Side-chain swaps in a nanobody modelled against a DUF4327 protein

A tryptophan, followed only by two aspartates at the end of the chain, marked the site on this target, a DUF4327 domain-containing protein from Cyanobacterium aponinum. All structures and binding outcomes below came from computation, and none was measured experimentally.

Target sequence: MPRKQVIHPMVKLQQKVSSLVNSQIISPDDSIGKIALLFGSDWAFLKSELISFGFSMQDPVRDLLVVQKWDD

Starting nanobody sequence: QVQLAETGGGLVQPGGARTLSCAASESILRLKGIGWYRQAPGKPRELVAEIRSDGTTTYGDSLKGRFTISRDNAANTVNLQMNNLAPEDTALYYCNALLGRRRATLDYWGQGTQVTVSS

Predicted structure:
């Protein structure tokens, strides 16, 4: 049977954003708010979490890619 | 967003000295830490020196005693004095900064400056 793994939501976000940048679907210079449409119904949760971690919607996407630690 | 610019690299003879400088786009006093890493070809990147906002310094184990980190708050730079350089010190030296957000730590890097120790 396949093993299930639970990835921290912010790490999962980082991985998806990294993939989108590498595929050139988004730019590291795009604002975090600009990528909202790519996350659909998950965005309400993700936005709330990002604000709680100290990000704004005006911050560049590259700032998400350089987070080395998320403090729960 | 923190931008970092390294200067001071180049060719140096064994036993020589060199000072590297890193200019930061944010006040270095607002960073959790700022310092230097290096990477020689085929080797992992390693800590050289770090200075934290409270002035506490940390050095890589094999480098202590030959290298000194200091900060110039007026110039908003961090400097690495390297003495008694040897060929094994040849590497790309990177400035690194840690920016704290409310509950996250962001890791910023400069482009690096090459130091080459050869006779």
């Amino acid at each position: 049977m396949p093993r299930k793994q639970v990835i921290h939501p912010m790490v999962k976000l980082q991985q998806k954003v990294s993939s989108l940048v590498n595929s050139q679907i988004i730019s590291p210079d795009d604002s975090i708010g600009k990528i909202a449409l790519l996350f659909g119904s998950d965005w309400a949760f993700l936005k709330s979490e990002l604000i709680s971690f100290g990000f704004s919607m005006q911050d560049p996407v590259r700032d998400l890619l350089v987070v080395q630690k998320w403090d729960d | 967003q923190v931008q970092l610019a390294e200067t001071g690299g180049g060719l140096v003879q064994p036993g020589g000295a060199r000072t590297l400088s890193c200019a930061a786009s944010e006040s270095i006093l607002r960073l959790k830490g700022i310092g230097w890493y290096r990477q020689a070809p085929g080797k992992p990147r390693e800590l050289v020196a770090e200075i934290r906002s409270d002035g506490t310094t940390t050095y890589g184990d094999s480098l202590k005693g030959r290298f000194t980190i200091s900060r110039d708050n007026a110039a908003n730079t961090v400097n690495l004095q390297m003495n008694n350089l040897a060929p094994e010190d040849t590497a790309l030296y990177y400035c690194n900064a840690l920016l704290g957000r409310r509950r996250a730590t962001l890791d910023y890097w400069g482009q690096g400056t090459q130091v080459t120790v050869s006779s």

Residues are numbered sequentially along each chain, without an antibody numbering scheme. The target's tryptophan, W70, lay on a short strand, near F53, F55, V66 and the acidic D59, D63 and D71. The nanobody met this surface almost entirely through CDR3, from R101 to Y108. Each design swapped binder residues in the reference, the best design up to that point, and was compared with it.

For R103→F, predicted affinity was severely compromised. This CDR3 arginine had hydrogen-bonded to target S52 and the D71 backbone, packed against F53, and paired its main chain with F53 and D71. The variant could not be placed confidently, perhaps because a phenyl ring offers neither hydrogen-bond donors nor a positive charge for the target's acidic tail.

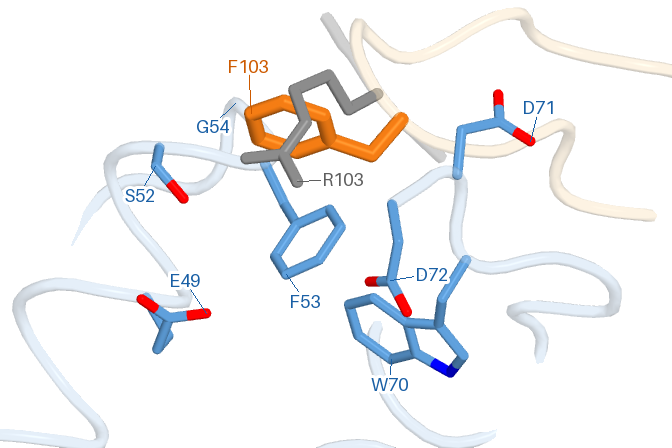
R103→F overlaid on the reference pose near target S52, F53, W70 and D71, with the old side chain gray, the new one orange and target residues blue. Dashes in these pictures mark polar contacts in a single prediction; the text follows the consensus of the predictions, so the two can differ.

In silico, the affinity of R103→N fell far below that of the reference, and no reliable pose emerged. Asparagine can donate hydrogen bonds but is short and neutral, suggesting that polarity alone could not replace arginine's reach and charge between target S52 and D71.

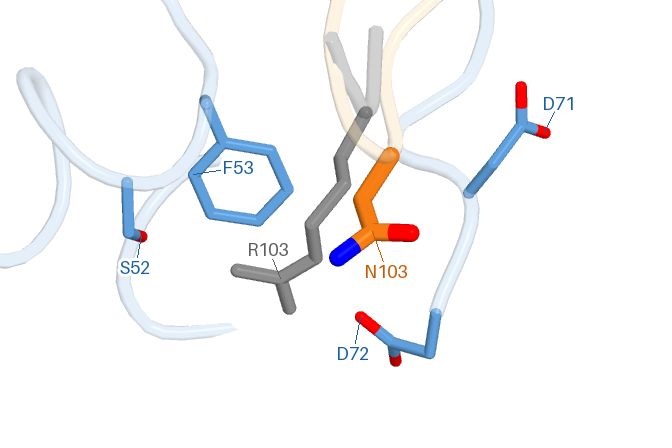
R103→N beside target S52, F53, D71 and D72.

The I28→V design was predicted to bind about as well as the reference. Neither side chain at this CDR1 position touched the target consistently. Binder Q1 stopped packing against target R62, at no apparent cost, and I28 stayed.

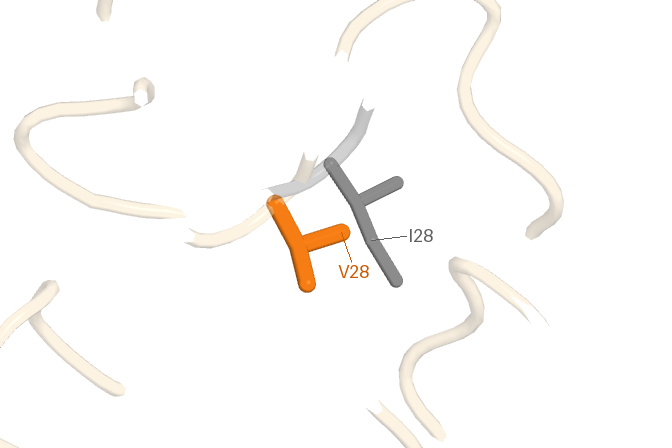
I28→V, with no target residue near enough to be drawn.

With R102→N/T105→M, the modelled complex seemed much more loosely bound. Both CDR3 residues had made backbone hydrogen bonds, R102 to target F53 and T105 to Q68 and K69, and T105 had also rested against Q68. The pose became uncertain, and the loss of a charge could not be separated from the replacement of threonine.

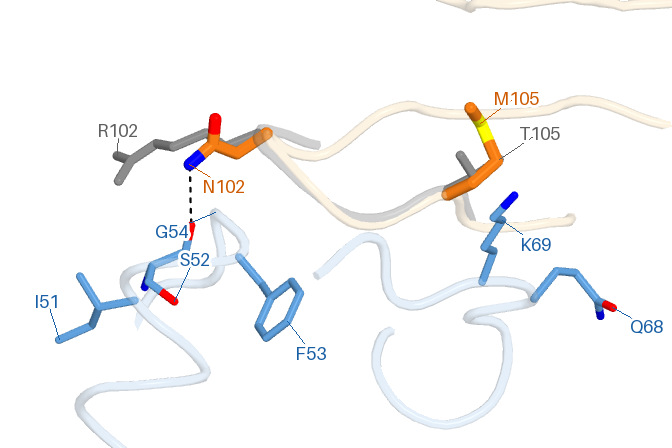
R102→N/T105→M near target F53, G54, Q68 and K69.

Y108→F amounted to a neutral change in predicted binding. Removing the hydroxyl eliminated a hydrogen bond to target D63, while the ring still lay against V66. The hydrogen bond therefore appeared dispensable, although the reference kept its tyrosine.

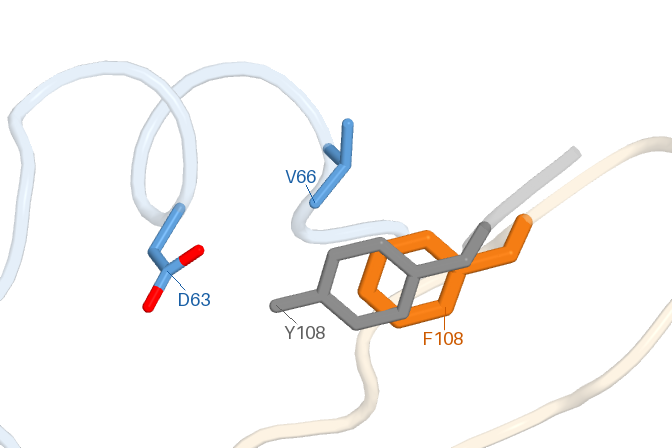
Y108→F beside target D63 and V66.

For R101→G, computed affinity was reduced. The arginine had formed salt bridges with target D59 and D63, packed against G54 and F55, and hydrogen-bonded to the G54 backbone. The variant lacked a dependable pose, plausibly because glycine removed the side chain and made the loop more flexible.

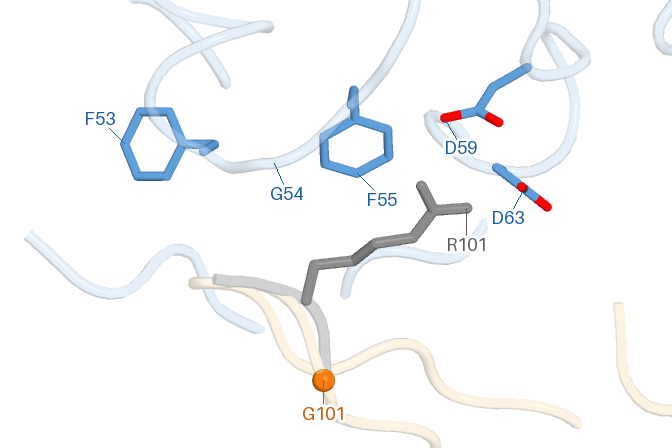
R101→G near target G54, F55, D59 and D63.

In silico, Y108→Q bound far more weakly than the reference, with no settled pose. Glutamine retained hydrogen-bonding groups but gave up the ring. Together with the tolerated phenylalanine, this suggested that covering hydrophobic target V66 mattered more than bonding to D63.

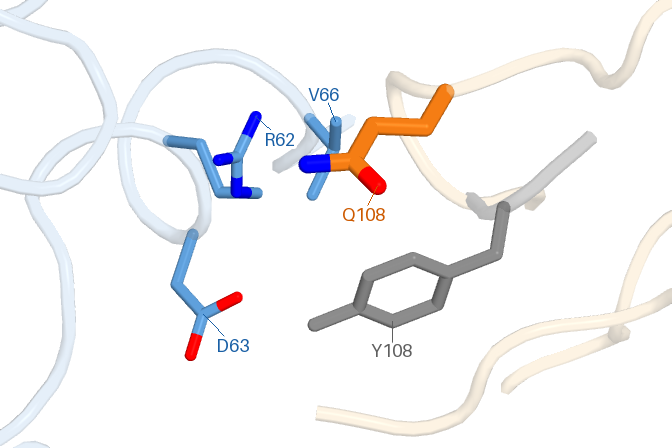
Y108→Q overlaid on the reference pose near target R62, D63 and V66.

The R101→N/R102→S design was predicted to be a much poorer binder, and its placement was uncertain. Asparagine could not reproduce the salt bridges from R101 to target D59 and D63, and serine removed another positive charge next to F53. The decline exceeded that of R101→G, but neither swap was tested alone.

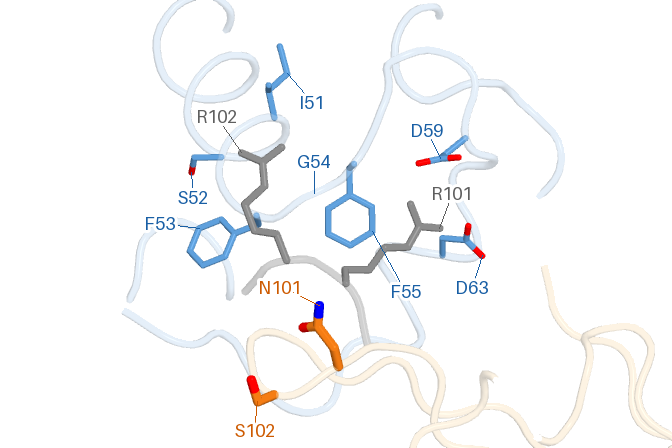
R101→N/R102→S overlaid on the reference pose near target F53, F55, D59 and D63.

With L98→I/Y108→P, the predicted association was far looser, and no trustworthy pose was found. L98, in CDR3, had only grazed target Q68, whereas Y108 had engaged D63 and V66. Proline removes the aromatic ring and constrains the backbone, making it the likelier cause, though the isoleucine could have contributed.

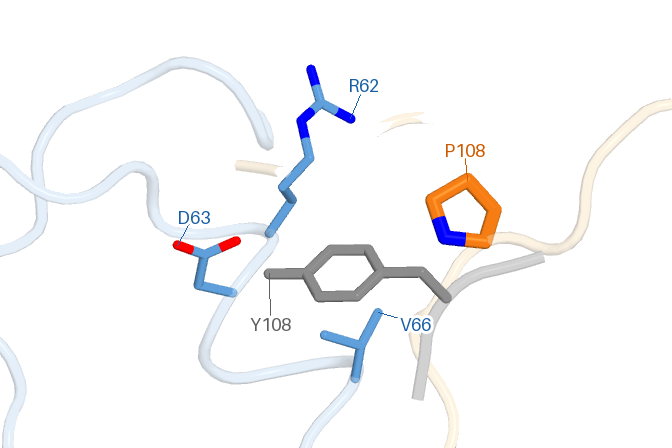
Y108→P overlaid on the reference pose near target R62, D63 and V66.

G33→S/R102→K was a predicted improvement and became the reference. Position 33, in CDR1, made no lasting target contact before or after, and K102 preserved both the positive charge and the backbone bond to target F53. The contacts did not explain the gain, and neither swap could be credited individually.

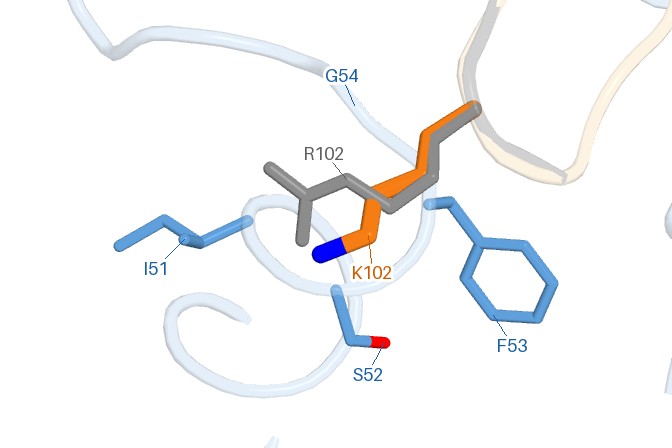
R102→K beside target I51, S52, F53 and G54.

For R103→E/T105→M, predicted affinity was sharply lower, and the pose was unresolved. Glutamate put a negative charge where arginine had bonded to target S52 and D71, probably repelling D71 and D72. Methionine simultaneously replaced the threonine paired with target Q68 and K69, so its share remained unknown.

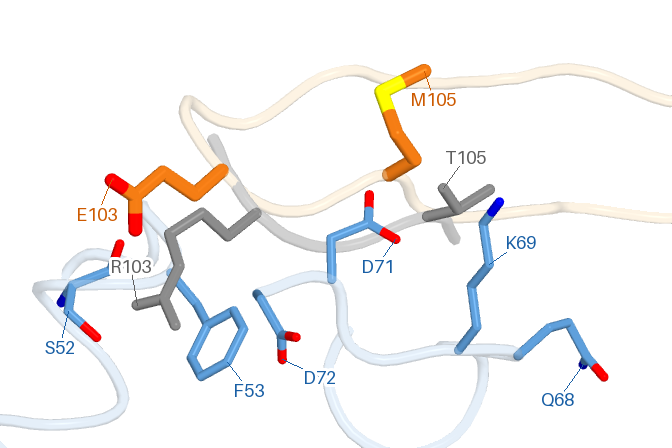
R103→E/T105→M near target S52, F53, Q68, K69, D71 and D72.

In silico, G100→K improved on the affinity of the reference and was carried forward. The CDR3 glycine had made no persistent contact, whereas lysine formed a salt bridge with target D71. A long, basic side chain evidently suited this position within reach of the acidic tail.

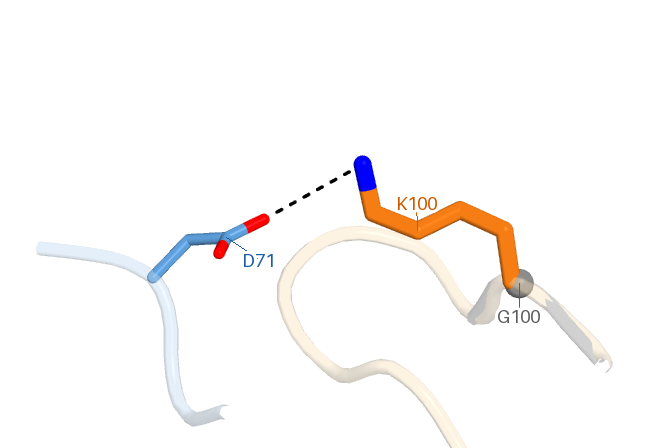
G100→K beside target D71.

The T105→Q design was predicted to bind less well than the reference. Its backbone bonds to target Q68 and K69 were unchanged, so the contacts offered no explanation. Threonine's branched side chain may have better supported the extended conformation needed for strand pairing.

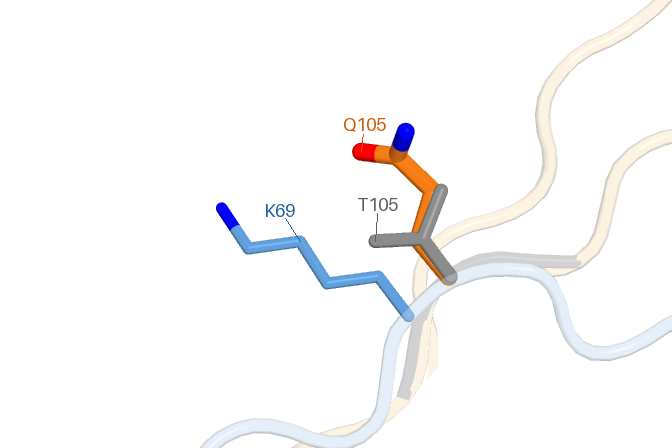
T105→Q beside target K69.

With T105→I, the modelled complex seemed more loosely bound. The backbone pairing survived, and packing even increased, with I105 against target K69 and binder R103 against D71. Since isoleucine is also branched, branching alone could not account for threonine's advantage; its small size or hydroxyl may have mattered.

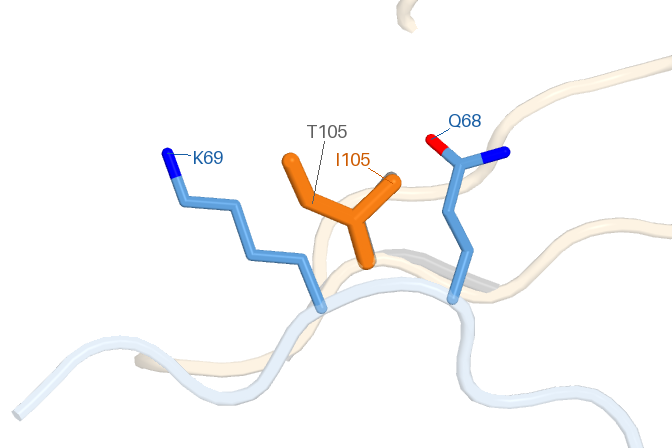
T105→I beside target Q68 and K69.

T58→S was essentially neutral for predicted binding and was not retained. This CDR2 position had no regular contact with the target in either form. A hydrogen bond appeared between binder Q1 and target R62 without noticeable benefit.

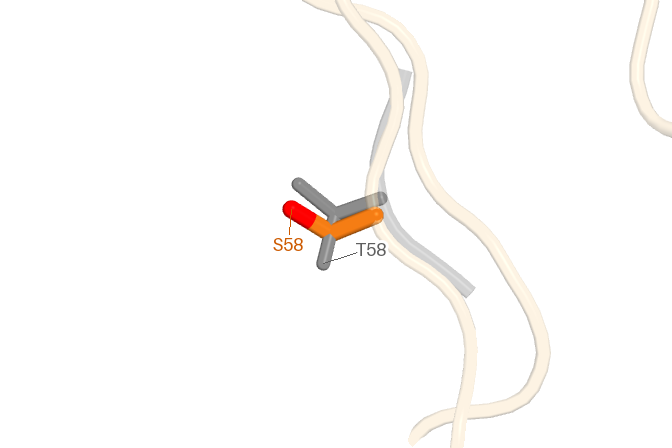
T58→S, with no target residue within drawing range.

For L106→D, computed affinity was heavily compromised, and no confident placement remained. Leucine had nestled among target F55, D63, V66 and V67. Aspartate would bring a charge into this largely hydrophobic patch, next to another carboxylate, which probably explained the loss.

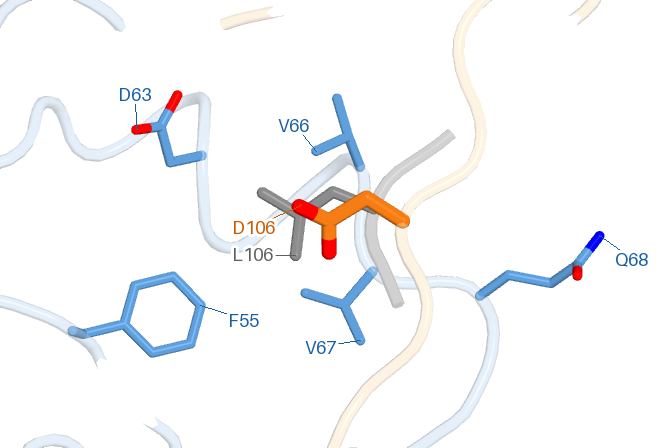
L106→D among target F55, D63, V66, V67 and Q68.

In silico, D107→S bound more tightly and became the reference. Serine kept the backbone bond to target V66 and the packing against Q68, but lost the hydrogen bond to Q68. Hydrogen bonds from binder Q1, R101 and K102 to target D63, G54 and F53, respectively, also disappeared. The contacts thus did not explain the gain, which may have come from removing a negative charge near an acidic surface.

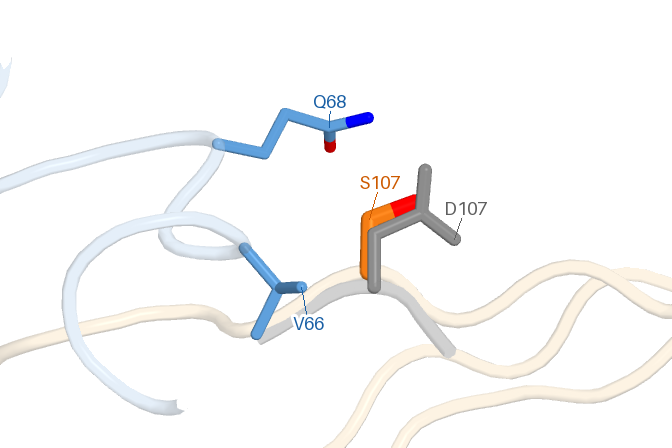
D107→S beside target V66 and Q68.

The R52→T design was predicted to match the reference roughly and was not adopted. Neither residue at this CDR2 position engaged the target steadily, suggesting that positive charge away from the interface counted for little.

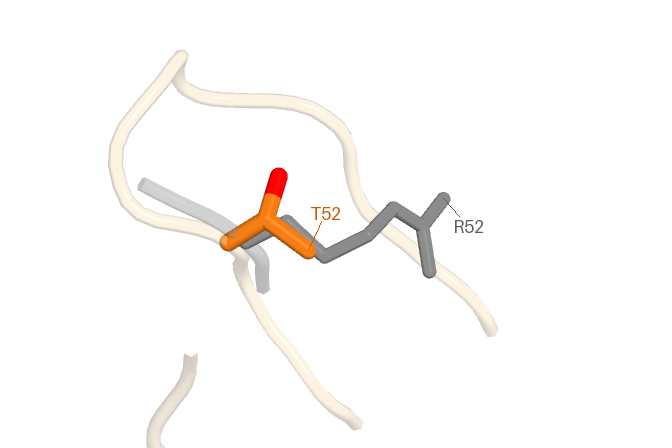
R52→T, with no target residue close enough to appear.

With L106→F, the predicted complex seemed less tightly bound. Phenylalanine touched the same target residues as leucine, while binder R103 gained a hydrogen bond to the target S52 backbone and A104 reached V67. However, R101 lost its packing on target F55 and its salt bridges with D59 and D63, suggesting that the bulkier ring displaced it.

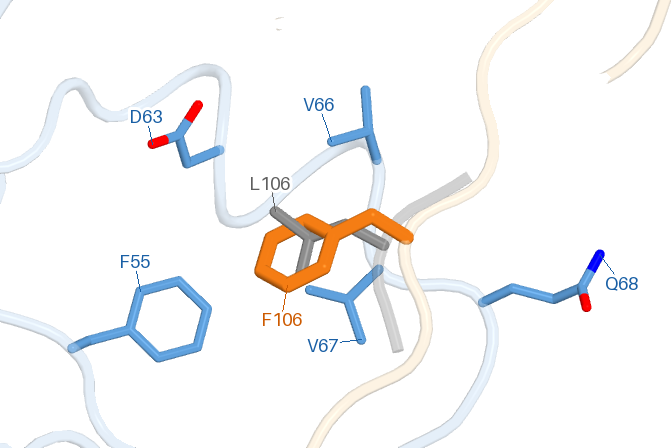
L106→F among target F55, D63, V66, V67 and Q68.

The best design overall carried G33→S/G100→K/R102→K/D107→S. It was predicted to bind far better than the starting nanobody, with a confidently modelled interface.

Final nanobody sequence: QVQLAETGGGLVQPGGARTLSCAASESILRLKSIGWYRQAPGKPRELVAEIRSDGTTTYGDSLKGRFTISRDNAANTVNLQMNNLAPEDTALYYCNALLKRKRATLSYWGQGTQVTVSS

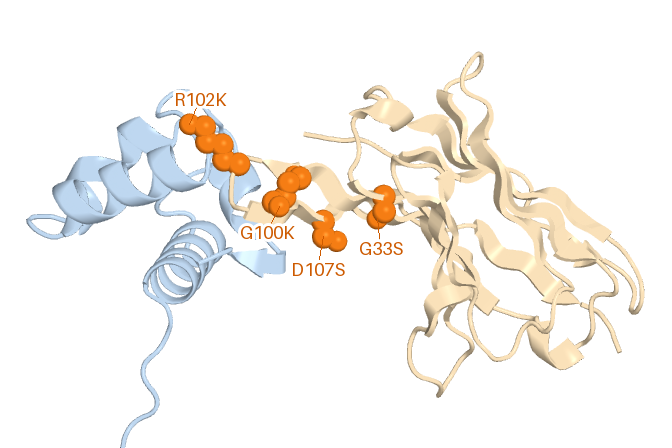
The final complex, with the target pale blue, the binder pale orange and side chains that differ from the start as orange spheres.

Overall, the predictions favored a positively charged CDR3 whose backbone paired with the target from V66 to D71. They favored lysine at binder position 100 for target D71, arginine at 101 for D59 and D63, and arginine at 103 for S52, F53 and the D71 backbone. Lysine at 102, resting against target G54, was supported only jointly with binder S33.

The hydrophobic part of the site was best served by leucine at binder position 106, against target F55, V66 and V67, and by an aromatic ring at 108, over V66. Binder A104 packed against target F53, F55 and W70 but was never varied. Small hydroxyl-bearing residues were preferred along the paired strand, threonine at binder position 105 and serine at 107. The predictions argued against removing either arginine, placing aspartate at 106 or 107, enlarging 105 or 106, or losing the ring at 108, while the single swaps tried outside CDR3 made little difference.